# Redesigning an antibody against a DUF2171 protein

The target is a DUF2171 domain-containing protein from Archangium violaceum. Its binding site spans several strands, neighbouring loops and a helical residue, mixing hydrophobic and charged side chains.

Target sequence: MIDPGDIHEGMTVKDRYGRKLGTVSNVGDTHFELGQGSPARRDYMVHFHRVERVQGREVVLTSAPTTVPPED

Starting antibody Fv: VH: EVQLVESGAEVKKPGASVKVSCKASGYNFLYSYMHWVRQAPGQRLEWMGWINIFFDKTKYSQKFQDRVTITRDTSASTAYMELSSLRSEDTAIYYCARNGINVLFDDEDEPPDALDYWGQGTLVTVSS VL: QSALTQPASVSGSPGQSITISCTGTSSDIGGNDYVSWFQQHPGKAPKLMLYDVSKRPSGVSSRFSGSKSGNTASLTISGLQAEDEADYYCSSELSGYIEVFGGGTKLTVL

Co-folded model of the target and the binder:
């Protein structure tokens, strides 16, 4: 179980394969907001239970979402 | 069925304030933005601001930022817009409109990332 | 401050196709794909017809289509019907999550 306090705005969010999905744009008590695009417009809510680990300035998710294409 | 039901028409004097409510049903209120957009008679749509319901964060149009306050009550699934220091040019229909937010890895619907449902509008008349 | 520019009016006959333009800048229309179109009949709230430039929400006829080139987005209505007579507004996002609307276009079906 990750500590919600380890997740901060501006962190990179990656899927379990290491592909960038976007950045953390808001952090709440149970969810954070994943922002995608430039400017970061497309927003997704992500429950903290979906976080595998926090690694430096990166948030790594437990899986690869089918509804959010990687940013490249 | 998504519905946004706004409070009734208001008649106000210059210098007063008005608070319009927008009660949401048929979706998870927490996973959304609520926008407020007004339309003076015969005029264009004019964006006033939004509230991110989950995070309780707001963004206001520069034109209105000194006079508008957008709030919400999550237990009542209701958003509010309050406009102070009313002038005659504030006479308009005030709409609420939602922008749904997708929850990643949720099996529920993926709403359009757009203003897809609107309230019926609240006429606010400011006259001396 | 910045408004998207639309023609004030457009007309067409039943069965024809018409196009309504929406011109902005590289900071809105030209800078992202967050372009929506709304239909508004007299005395009614706006209705979302297109989003993300060209996507139709459920229940919107395939007669409505959208495109973007440079700083100009376009709404095309094919097979015009009397019920299409309404005001049409475009919208886009300006950086910082600010919404901007066009001035609106009155569509008359003759």
């Amino acid at each position: 179980m990750i500590d919600p306090g380890d997740i901060h705005e501006g962190m990179t969010v990656k899927d379990r394969y290491g592909r960038k999905l976007g950045t953390v744009s808001n952090v709440g008590d149970t969810h954070f907001e994943l922002g995608q695009g430039s400017p970061a417009r497309r927003d997704y809510m992500v429950h903290f239970h979906r976080v595998e680990r926090v690694q430096g300035r990166e948030v790594v998710l437990t899986s690869a979402p089918t509804t959010v294409p990687p940013e490249d | 069925e998504v519905q946004l039901v706004e409070s009734g028409a208001e008649v106000k004097k210059p210098g007063a304030s008005v608070k319009v409510s927008c009660k949401a049903s048929g979706y998870n209120f927490l996973y959304s933005y609520m926008h407020w957009v007004r339309q003076a008679p015969g005029q264009r749509l004019e964006w006033m601001g939004w509230i991110n319901i989950f995070f309780d964060k707001t963004k206001y149009s520069q034109k209105f930022q000194d006079r508008v306050t957008i709030t919400r009550d999550t237990s009542a699934s209701t958003a509010y817009m309050e406009l102070s220091s009313l002038r005659s040019e504030d006479t308009a229909i005030y709409y609420c409109a939602r922008n749904g937010i997708n929850v990643l890895f949720d099996d529920e619907d993926e709403p359009p990332d757009a203003l897809d449902y609107w309230g019926q509008g609240t006429l606010v008349t400011v006259s001396s | 401050q910045s408004a998207l520019t639309q023609p004030a009016s457009v007309s067409g006959s039943p069965g024809q196709s018409i196009t309504i333009s929406c011109t902005g800048t590289s900071s809105d229309i030209g800078g992202n794909d967050y372009v929506s179109w709304f239909q508004q009949h007299p005395g009614k709230a706006p209705k979302l017809m297109l989003y993300d430039v060209s996507k139709r929400p459920s229940g919107v006829s395939s007669r409505f289509s959208g495109s973007k080139s440079g700083n100009t987005a376009s709404l095309t209505i094919s097979g015009l019907q009397a019920e299409d007579e309404a005001d049409y507004y475009c919208s886009s996002e300006l950086s910082g999550y600010i919404e901007v609307f066009g001035g609106g276009t009155k569509l008359t079906v003759l």

Numbering runs sequentially along each chain, without a standard antibody scheme. Antibody residues are marked heavy-chain or light-chain; all others belong to the target. Every structure and binding change here is computed rather than measured. Each design modifies the parent sequence, meaning the best one so far.

## Design 1: heavy-chain N99Y

Problem: Heavy-chain Asn99, in CDR-H3, only grazes Arg41. What is N99Y likely to do to binding?

Solution: Likely nothing, by prediction, so the parent sequence stays. The tyrosine finds no lasting target contact, which may explain why its bulk adds nothing.

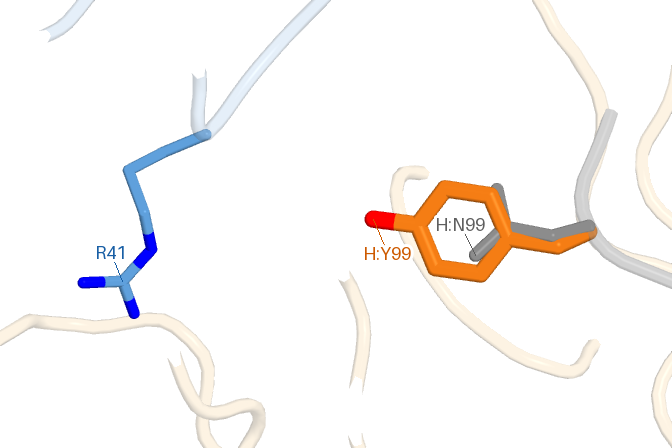
Heavy-chain N99Y near Arg41, with the old side chain gray, the new one orange and the target blue. Each close-up shows one of several predicted models, with close polar atoms joined by dashes; some don't hold up in repeat predictions, and the text doesn't count them.

## Design 2: heavy-chain I101K/F105Y

Problem: In CDR-H3, heavy-chain Ile101 rests against Asp43, Tyr44 and Met45. Heavy-chain Phe105 contacts Arg50, Leu61, Ser63 and Pro65, and its backbone hydrogen-bonds to Arg50. Could you say whether I101K/F105Y tends to improve or spoil binding?

Solution: It tends to spoil predicted binding and is dropped. The complex cannot be modelled reliably. Placing a charge against Tyr44 and Met45 may be costly, but neither substitution is tested alone.

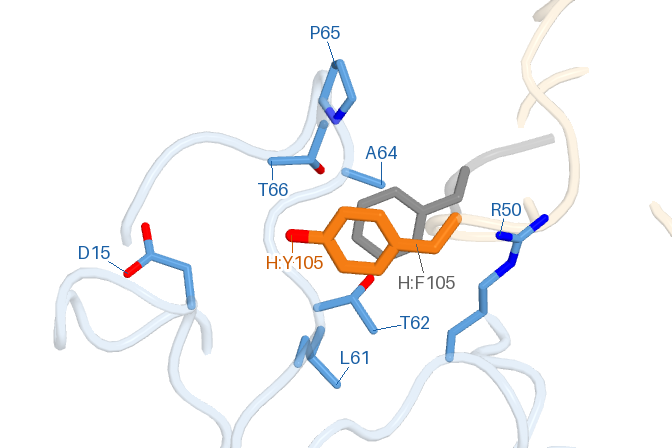
Heavy-chain F105Y, with target residues including Arg50, Leu61 and Pro65.

## Design 3: heavy-chain N102I/light-chain Y97V

Problem: Heavy-chain Asn102 touches Tyr44 and shares a backbone hydrogen bond with Met45. Light-chain Tyr97, in CDR-L3, contacts Ala40 and Arg41 and hydrogen-bonds to the Ala40 backbone. Is the N102I/Y97V variant going to bind worse?

Solution: No, about equally in the model, and the parent sequence stays. Isoleucine preserves both interactions, while valine loses steady contact. The light-chain contacts may be dispensable, or the two effects may cancel.

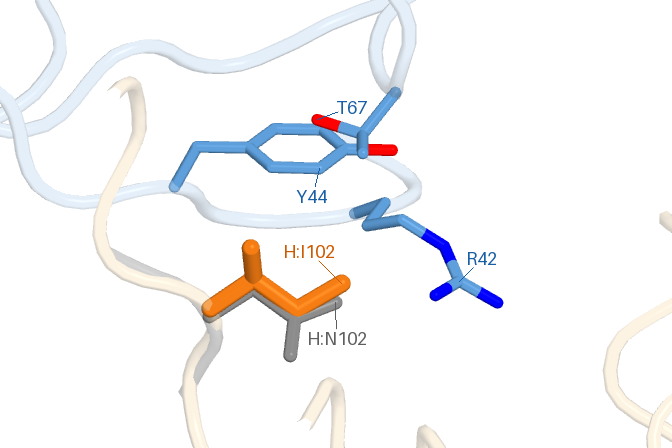
Heavy-chain N102I with Arg42, Tyr44 and Thr67.

## Design 4: heavy-chain Y31F/N102P

Problem: Heavy-chain Tyr31, in CDR-H1, leans on Met45, while heavy-chain Asn102 meets Tyr44 and the Met45 backbone. True or false: Y31F/N102P makes the antibody a weaker binder.

Solution: False, it is predicted to be stronger, and becomes the parent sequence. Phenylalanine contacts His31 as well as Met45. Proline keeps the Tyr44 contact and the backbone bond, which it can accept through its carbonyl. Heavy-chain Glu110 gains a salt bridge to Arg42, while light-chain bridges to Arg41 and Arg42 are lost. Better ring packing or a stiffer loop could explain the gain, but the credit cannot be divided.

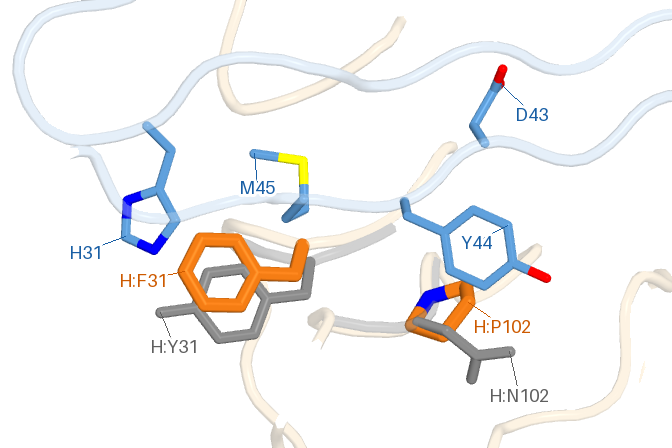
Heavy-chain Y31F/N102P with His31, Asp43, Tyr44 and Met45.

## Design 5: heavy-chain I101G

Problem: Heavy-chain Ile101 covers Asp43, Tyr44 and Met45. What is I101G likely to do to binding?

Solution: Likely diminish it greatly, the model predicts, so isoleucine stays. No dependable structure emerges. Glycine presumably removes hydrophobic packing and loosens the loop.

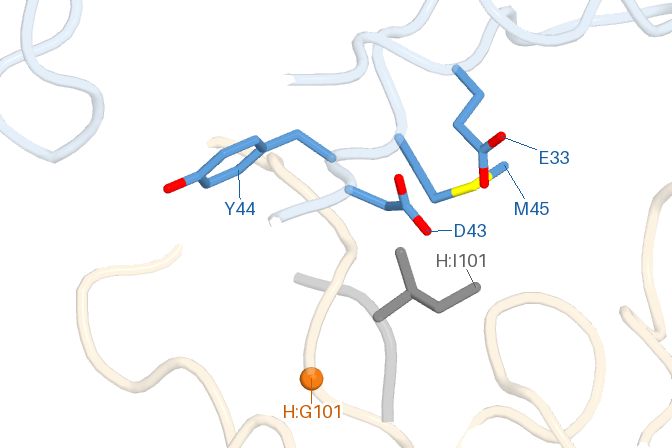
Heavy-chain I101G laid onto the earlier design's pose, with Glu33, Asp43, Tyr44 and Met45.

## Design 6: heavy-chain D113E

Problem: Heavy-chain Asp113, in CDR-H3, now lies against Arg42 in a salt bridge. Does D113E tend to improve or spoil binding?

Solution: It seems to do neither in the prediction and is not kept. Glutamate touches Arg42 without the bridge and hydrogen-bonds to the Asp43 backbone. Repulsion from the nearby Asp43 side chain may offset that bond.

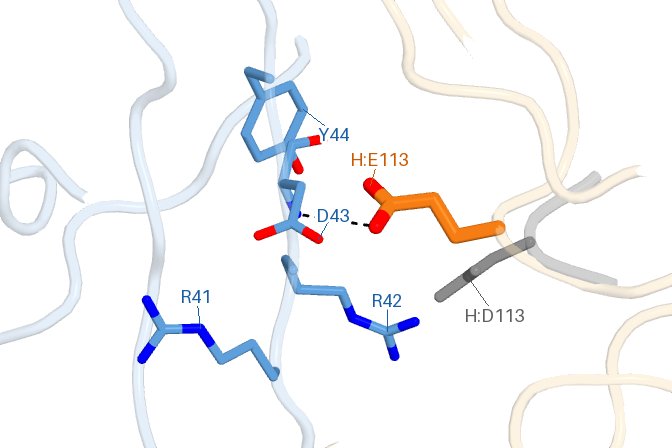
Heavy-chain D113E with Arg41, Arg42, Asp43 and Tyr44.

## Design 7: heavy-chain L104V

Problem: Heavy-chain Leu104, in CDR-H3, nestles among Tyr44, Val46, Pro65 and Val68 and pairs its backbone with that of Met45. Is the L104V variant going to bind worse?

Solution: No, it is expected to bind about equally, and leucine stays. Valine retains all these contacts, suggesting that a slightly smaller hydrophobic side chain suffices.

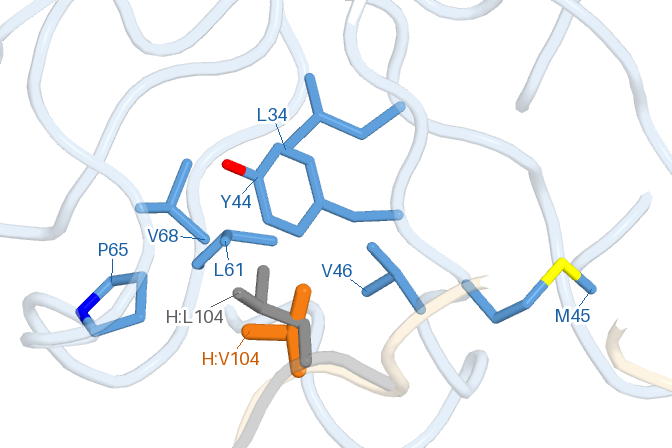
Heavy-chain L104V among target residues including Tyr44, Val46, Pro65 and Val68.

## Design 8: heavy-chain F54L/F105Y

Problem: Heavy-chain Phe54, in CDR-H2, contacts His31 and Met45. Heavy-chain Phe105 lies against Arg50, Leu61, Ser63, Ala64 and Pro65. True or false: F54L/F105Y makes a weaker binder.

Solution: True, predicted binding weakens, and the pair is dropped. Leucine loses His31. Tyrosine loses Ala64 but hydrogen-bonds to the Ser63 backbone and, through its own backbone, to Arg50. Lost packing may outweigh those bonds, though this design cannot separate the substitutions.

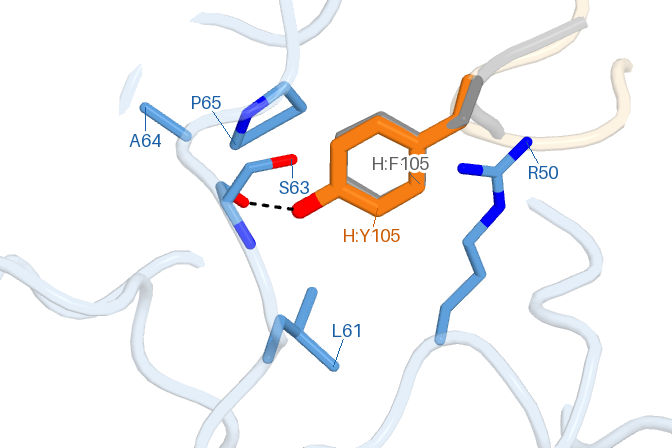
Heavy-chain F105Y with Arg50, Leu61, Ser63, Ala64 and Pro65.

## Design 9: heavy-chain F31L

Problem: Heavy-chain Phe31 sits against His31 and Met45 of the target. What is F31L likely to do to binding?

Solution: Likely diminish it sharply, by prediction, so phenylalanine stays. Leucine reaches only Met45, and packing elsewhere against Phe32, Arg41 and Asp43 is lost. A flat ring probably spans this surface better than a branched side chain.

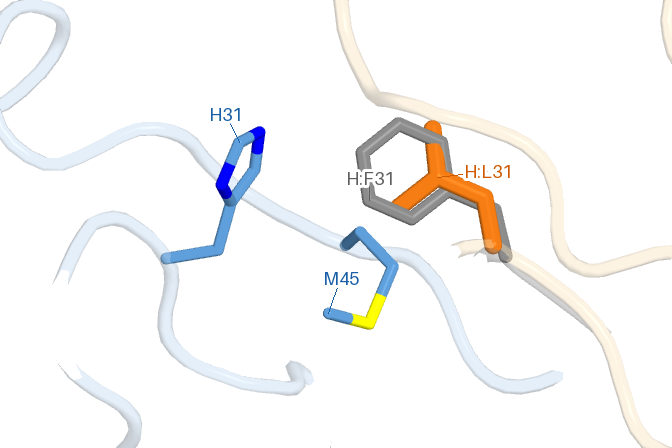
Heavy-chain F31L with target His31 and Met45.

## Design 10: heavy-chain N99K

Problem: Heavy-chain Asn99 has no persistent target contact in the parent sequence. Could you say whether N99K tends to improve or spoil binding?

Solution: It tends to improve computed binding and is carried forward. Lysine makes no steady contact either, so direct contacts do not explain the gain. Heavy-chain Pro102 now reaches Arg42, and light-chain Tyr97 touches and hydrogen-bonds to Asp43. Since tyrosine here made no difference earlier, the positive charge may help indirectly by arranging the loops.

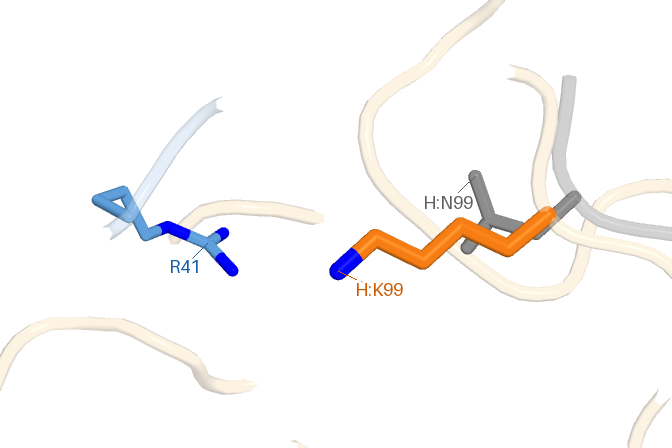
Heavy-chain N99K with Arg41.

## Design 11: heavy-chain F54L

Problem: Heavy-chain Phe54 still rests on His31 and Met45. Is the variant with F54L alone going to bind worse?

Solution: Yes, worse in the model, so it is dropped. Leucine merely brushes Met45, and neighbouring heavy-chain Phe55 loses Gly28 and Phe32. The ring seems both to cover the target and to support its neighbour, so its removal could also account for design 8.

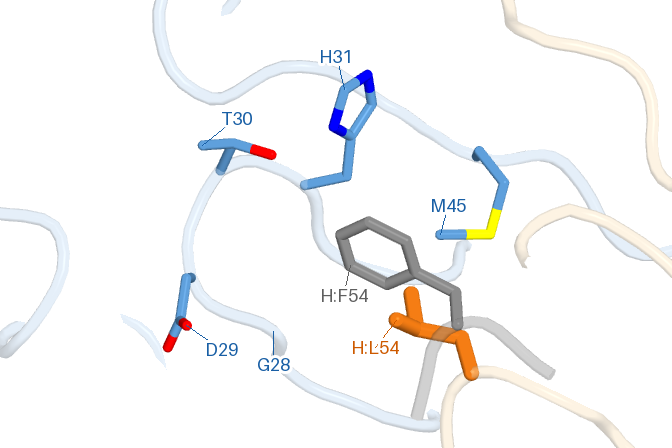
Heavy-chain F54L with target residues including Gly28, His31 and Met45.

## Design 12: light-chain S95G

Problem: Light-chain Ser95, in CDR-L3, makes no stable contact with the target. True or false: S95G makes a weaker binder.

Solution: False; predicted binding barely shifts, and serine stays. Glycine also lacks a steady partner, which probably explains the indifference, although light-chain Tyr34 gains a hydrogen bond to the Arg42 backbone.

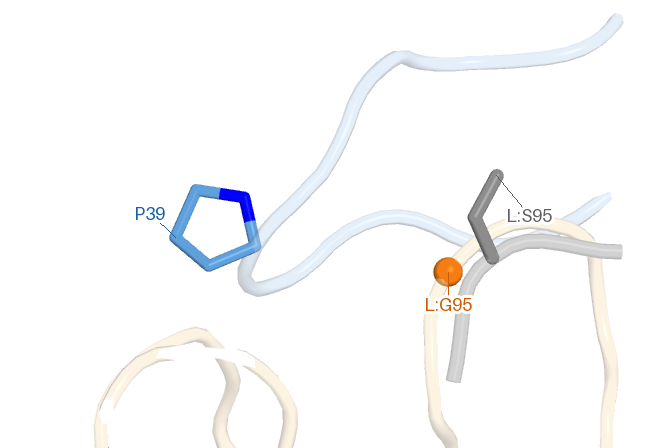
Light-chain S95G with Pro39.

## Design 13: heavy-chain N52D/F105D

Problem: Heavy-chain Asn52, in CDR-H2, hydrogen-bonds to Glu33. Heavy-chain Phe105 covers Arg50, Leu61, Ser63, Ala64 and Pro65. What is N52D/F105D likely to do to binding?

Solution: Likely diminish it severely, the model suggests, and the pair is discarded. There is no trustworthy structure to inspect. One aspartate may repel Glu33, while the other puts charge on a largely nonpolar patch; either could be responsible.

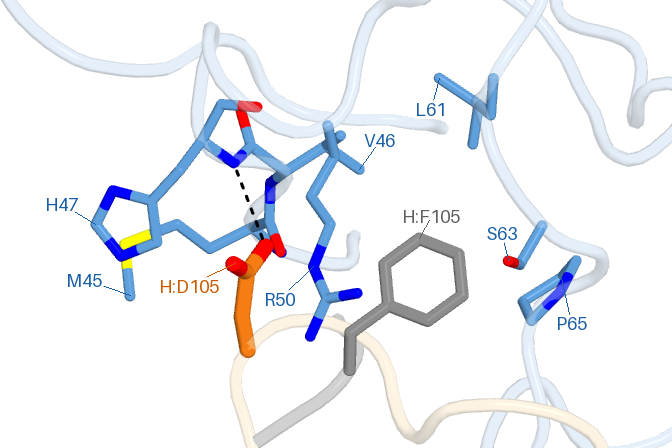
Heavy-chain F105D with target residues including Arg50, Leu61, Ser63 and Pro65.

## Design 14: heavy-chain D113N

Problem: Heavy-chain Asp113 presses against Arg42 and forms a salt bridge with it. Does D113N tend to improve or spoil binding?

Solution: It tends to improve predicted binding and joins the parent sequence. Asparagine still touches Arg42 but gives up the bridge, and heavy-chain Glu110 loses a hydrogen bond to Thr67, so the contacts do not explain the gain. Because glutamate was no better than aspartate, shedding negative charge near Asp43 may be what helps.

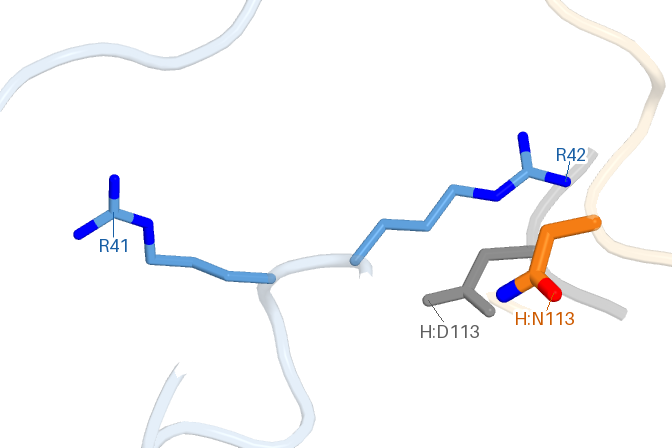
Heavy-chain D113N with Arg41 and Arg42.

## Design 15: heavy-chain Y33R/light-chain S95G

Problem: Heavy-chain Tyr33, in CDR-H1, now only skims Glu33 and Asp43, and light-chain Ser95 has no regular target partner. Is the Y33R/S95G variant going to bind worse?

Solution: No, about equally by prediction, and neither substitution is kept. Arginine forms salt bridges with Glu33 and Asp43, while glycine grazes Pro39, Ala40 and Arg41. The cost of stripping water from the charges may cancel the bridges' benefit.

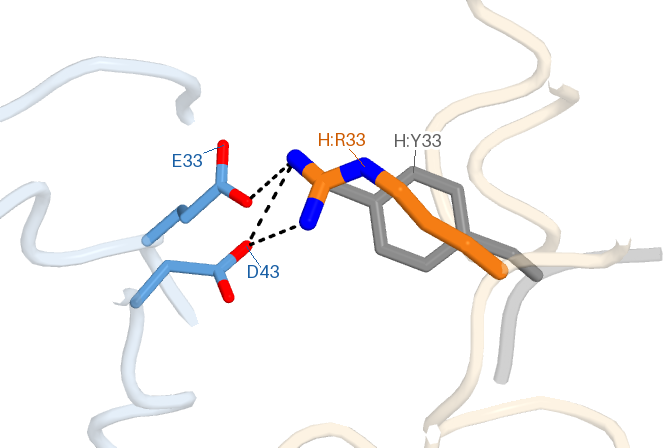
Heavy-chain Y33R with target Glu33 and Asp43.

## Design 16: heavy-chain F55W/K57R

Problem: In CDR-H2, heavy-chain Phe55 contacts Asn26, Val27, Gly28, Phe32, Glu33 and Met45. Heavy-chain Lys57 forms a salt bridge with Glu9 and hydrogen-bonds to Asn26. True or false: F55W/K57R makes a weaker binder.

Solution: True, it is modelled as weaker, and the parent sequence stays. Tryptophan hydrogen-bonds to Glu33 but loses Phe32, arginine only brushes Asn26 and Glu33, and heavy-chain Asn52 loses its bond to Glu33. One or both larger side chains may disturb a close fit.

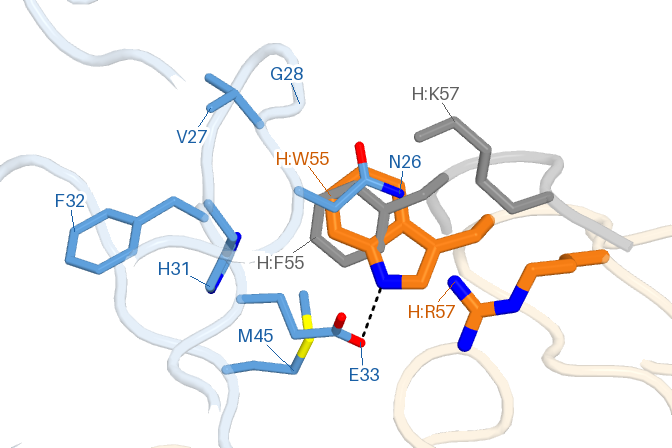
Heavy-chain F55W/K57R with target residues including Asn26, Phe32, Glu33 and Met45.

## Design 17: light-chain S95G

Problem: Light-chain Ser95 still lacks a steady target contact. With heavy-chain D113N in place, what is S95G alone likely to do to binding?

Solution: Likely nothing, the model predicts, and serine stays. Heavy-chain Glu110 regains its bond to Thr67, but glycine holds no contact, consistent with a peripheral position.

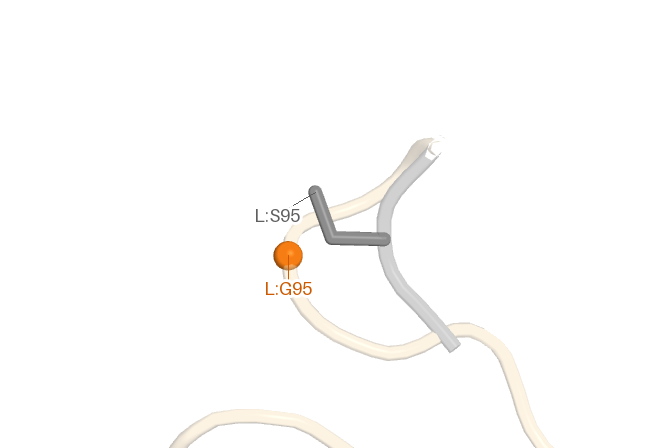
Light-chain S95G, with no target residue close enough to draw.

## The resulting antibody

The best overall is design 14, carrying heavy-chain Y31F/N99K/N102P/D113N. It is predicted to bind far better than the starting antibody, and its interface is modelled with confidence.

Final sequence: VH: EVQLVESGAEVKKPGASVKVSCKASGYNFLFSYMHWVRQAPGQRLEWMGWINIFFDKTKYSQKFQDRVTITRDTSASTAYMELSSLRSEDTAIYYCARKGIPVLFDDEDEPPNALDYWGQGTLVTVSS VL: QSALTQPASVSGSPGQSITISCTGTSSDIGGNDYVSWFQQHPGKAPKLMLYDVSKRPSGVSSRFSGSKSGNTASLTISGLQAEDEADYYCSSELSGYIEVFGGGTKLTVL

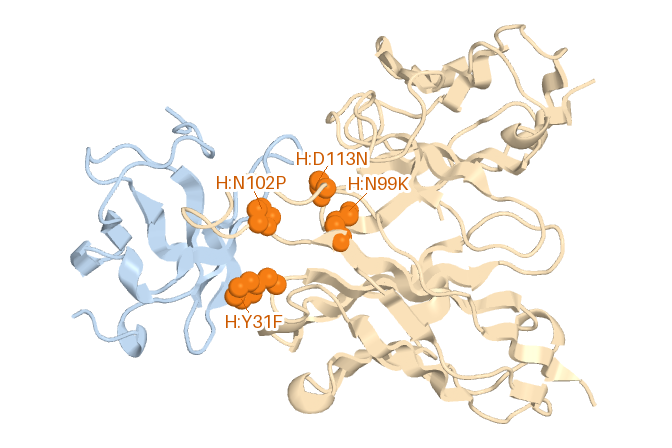
The whole final complex, with the target pale blue, the antibody pale orange and side chains changed from the start as orange spheres.

## What this target wants

The predictions favor hydrophobic coverage around Met45. Phenylalanines at heavy-chain positions 31 and 54 span Met45 and His31, while heavy-chain Phe55 extends toward Asn26 and Phe32. Beside them, heavy-chain Asn52 and Lys57 supply polar partners for Glu33 and Glu9.

In CDR-H3, the favored arrangement puts heavy-chain Ile101 against Tyr44 and Met45, with heavy-chain positions 102 and 104 bonding to the Met45 backbone. Proline fits the former, and leucine or valine the latter. Heavy-chain Phe105 covers the patch around Leu61 and Pro65. The model also prefers lysine at heavy-chain 99 and neutral asparagine at heavy-chain 113, for less certain reasons.

The predictions argue against leucine at heavy-chain 31 or 54 and glycine at heavy-chain 101. On evidence from paired substitutions only, they also discourage charge at heavy-chain 52, 101 and 105, and enlarging heavy-chain 55 and 57 together. Extra salt bridges bring no dependable predicted gain, so preserving the nonpolar packing comes first.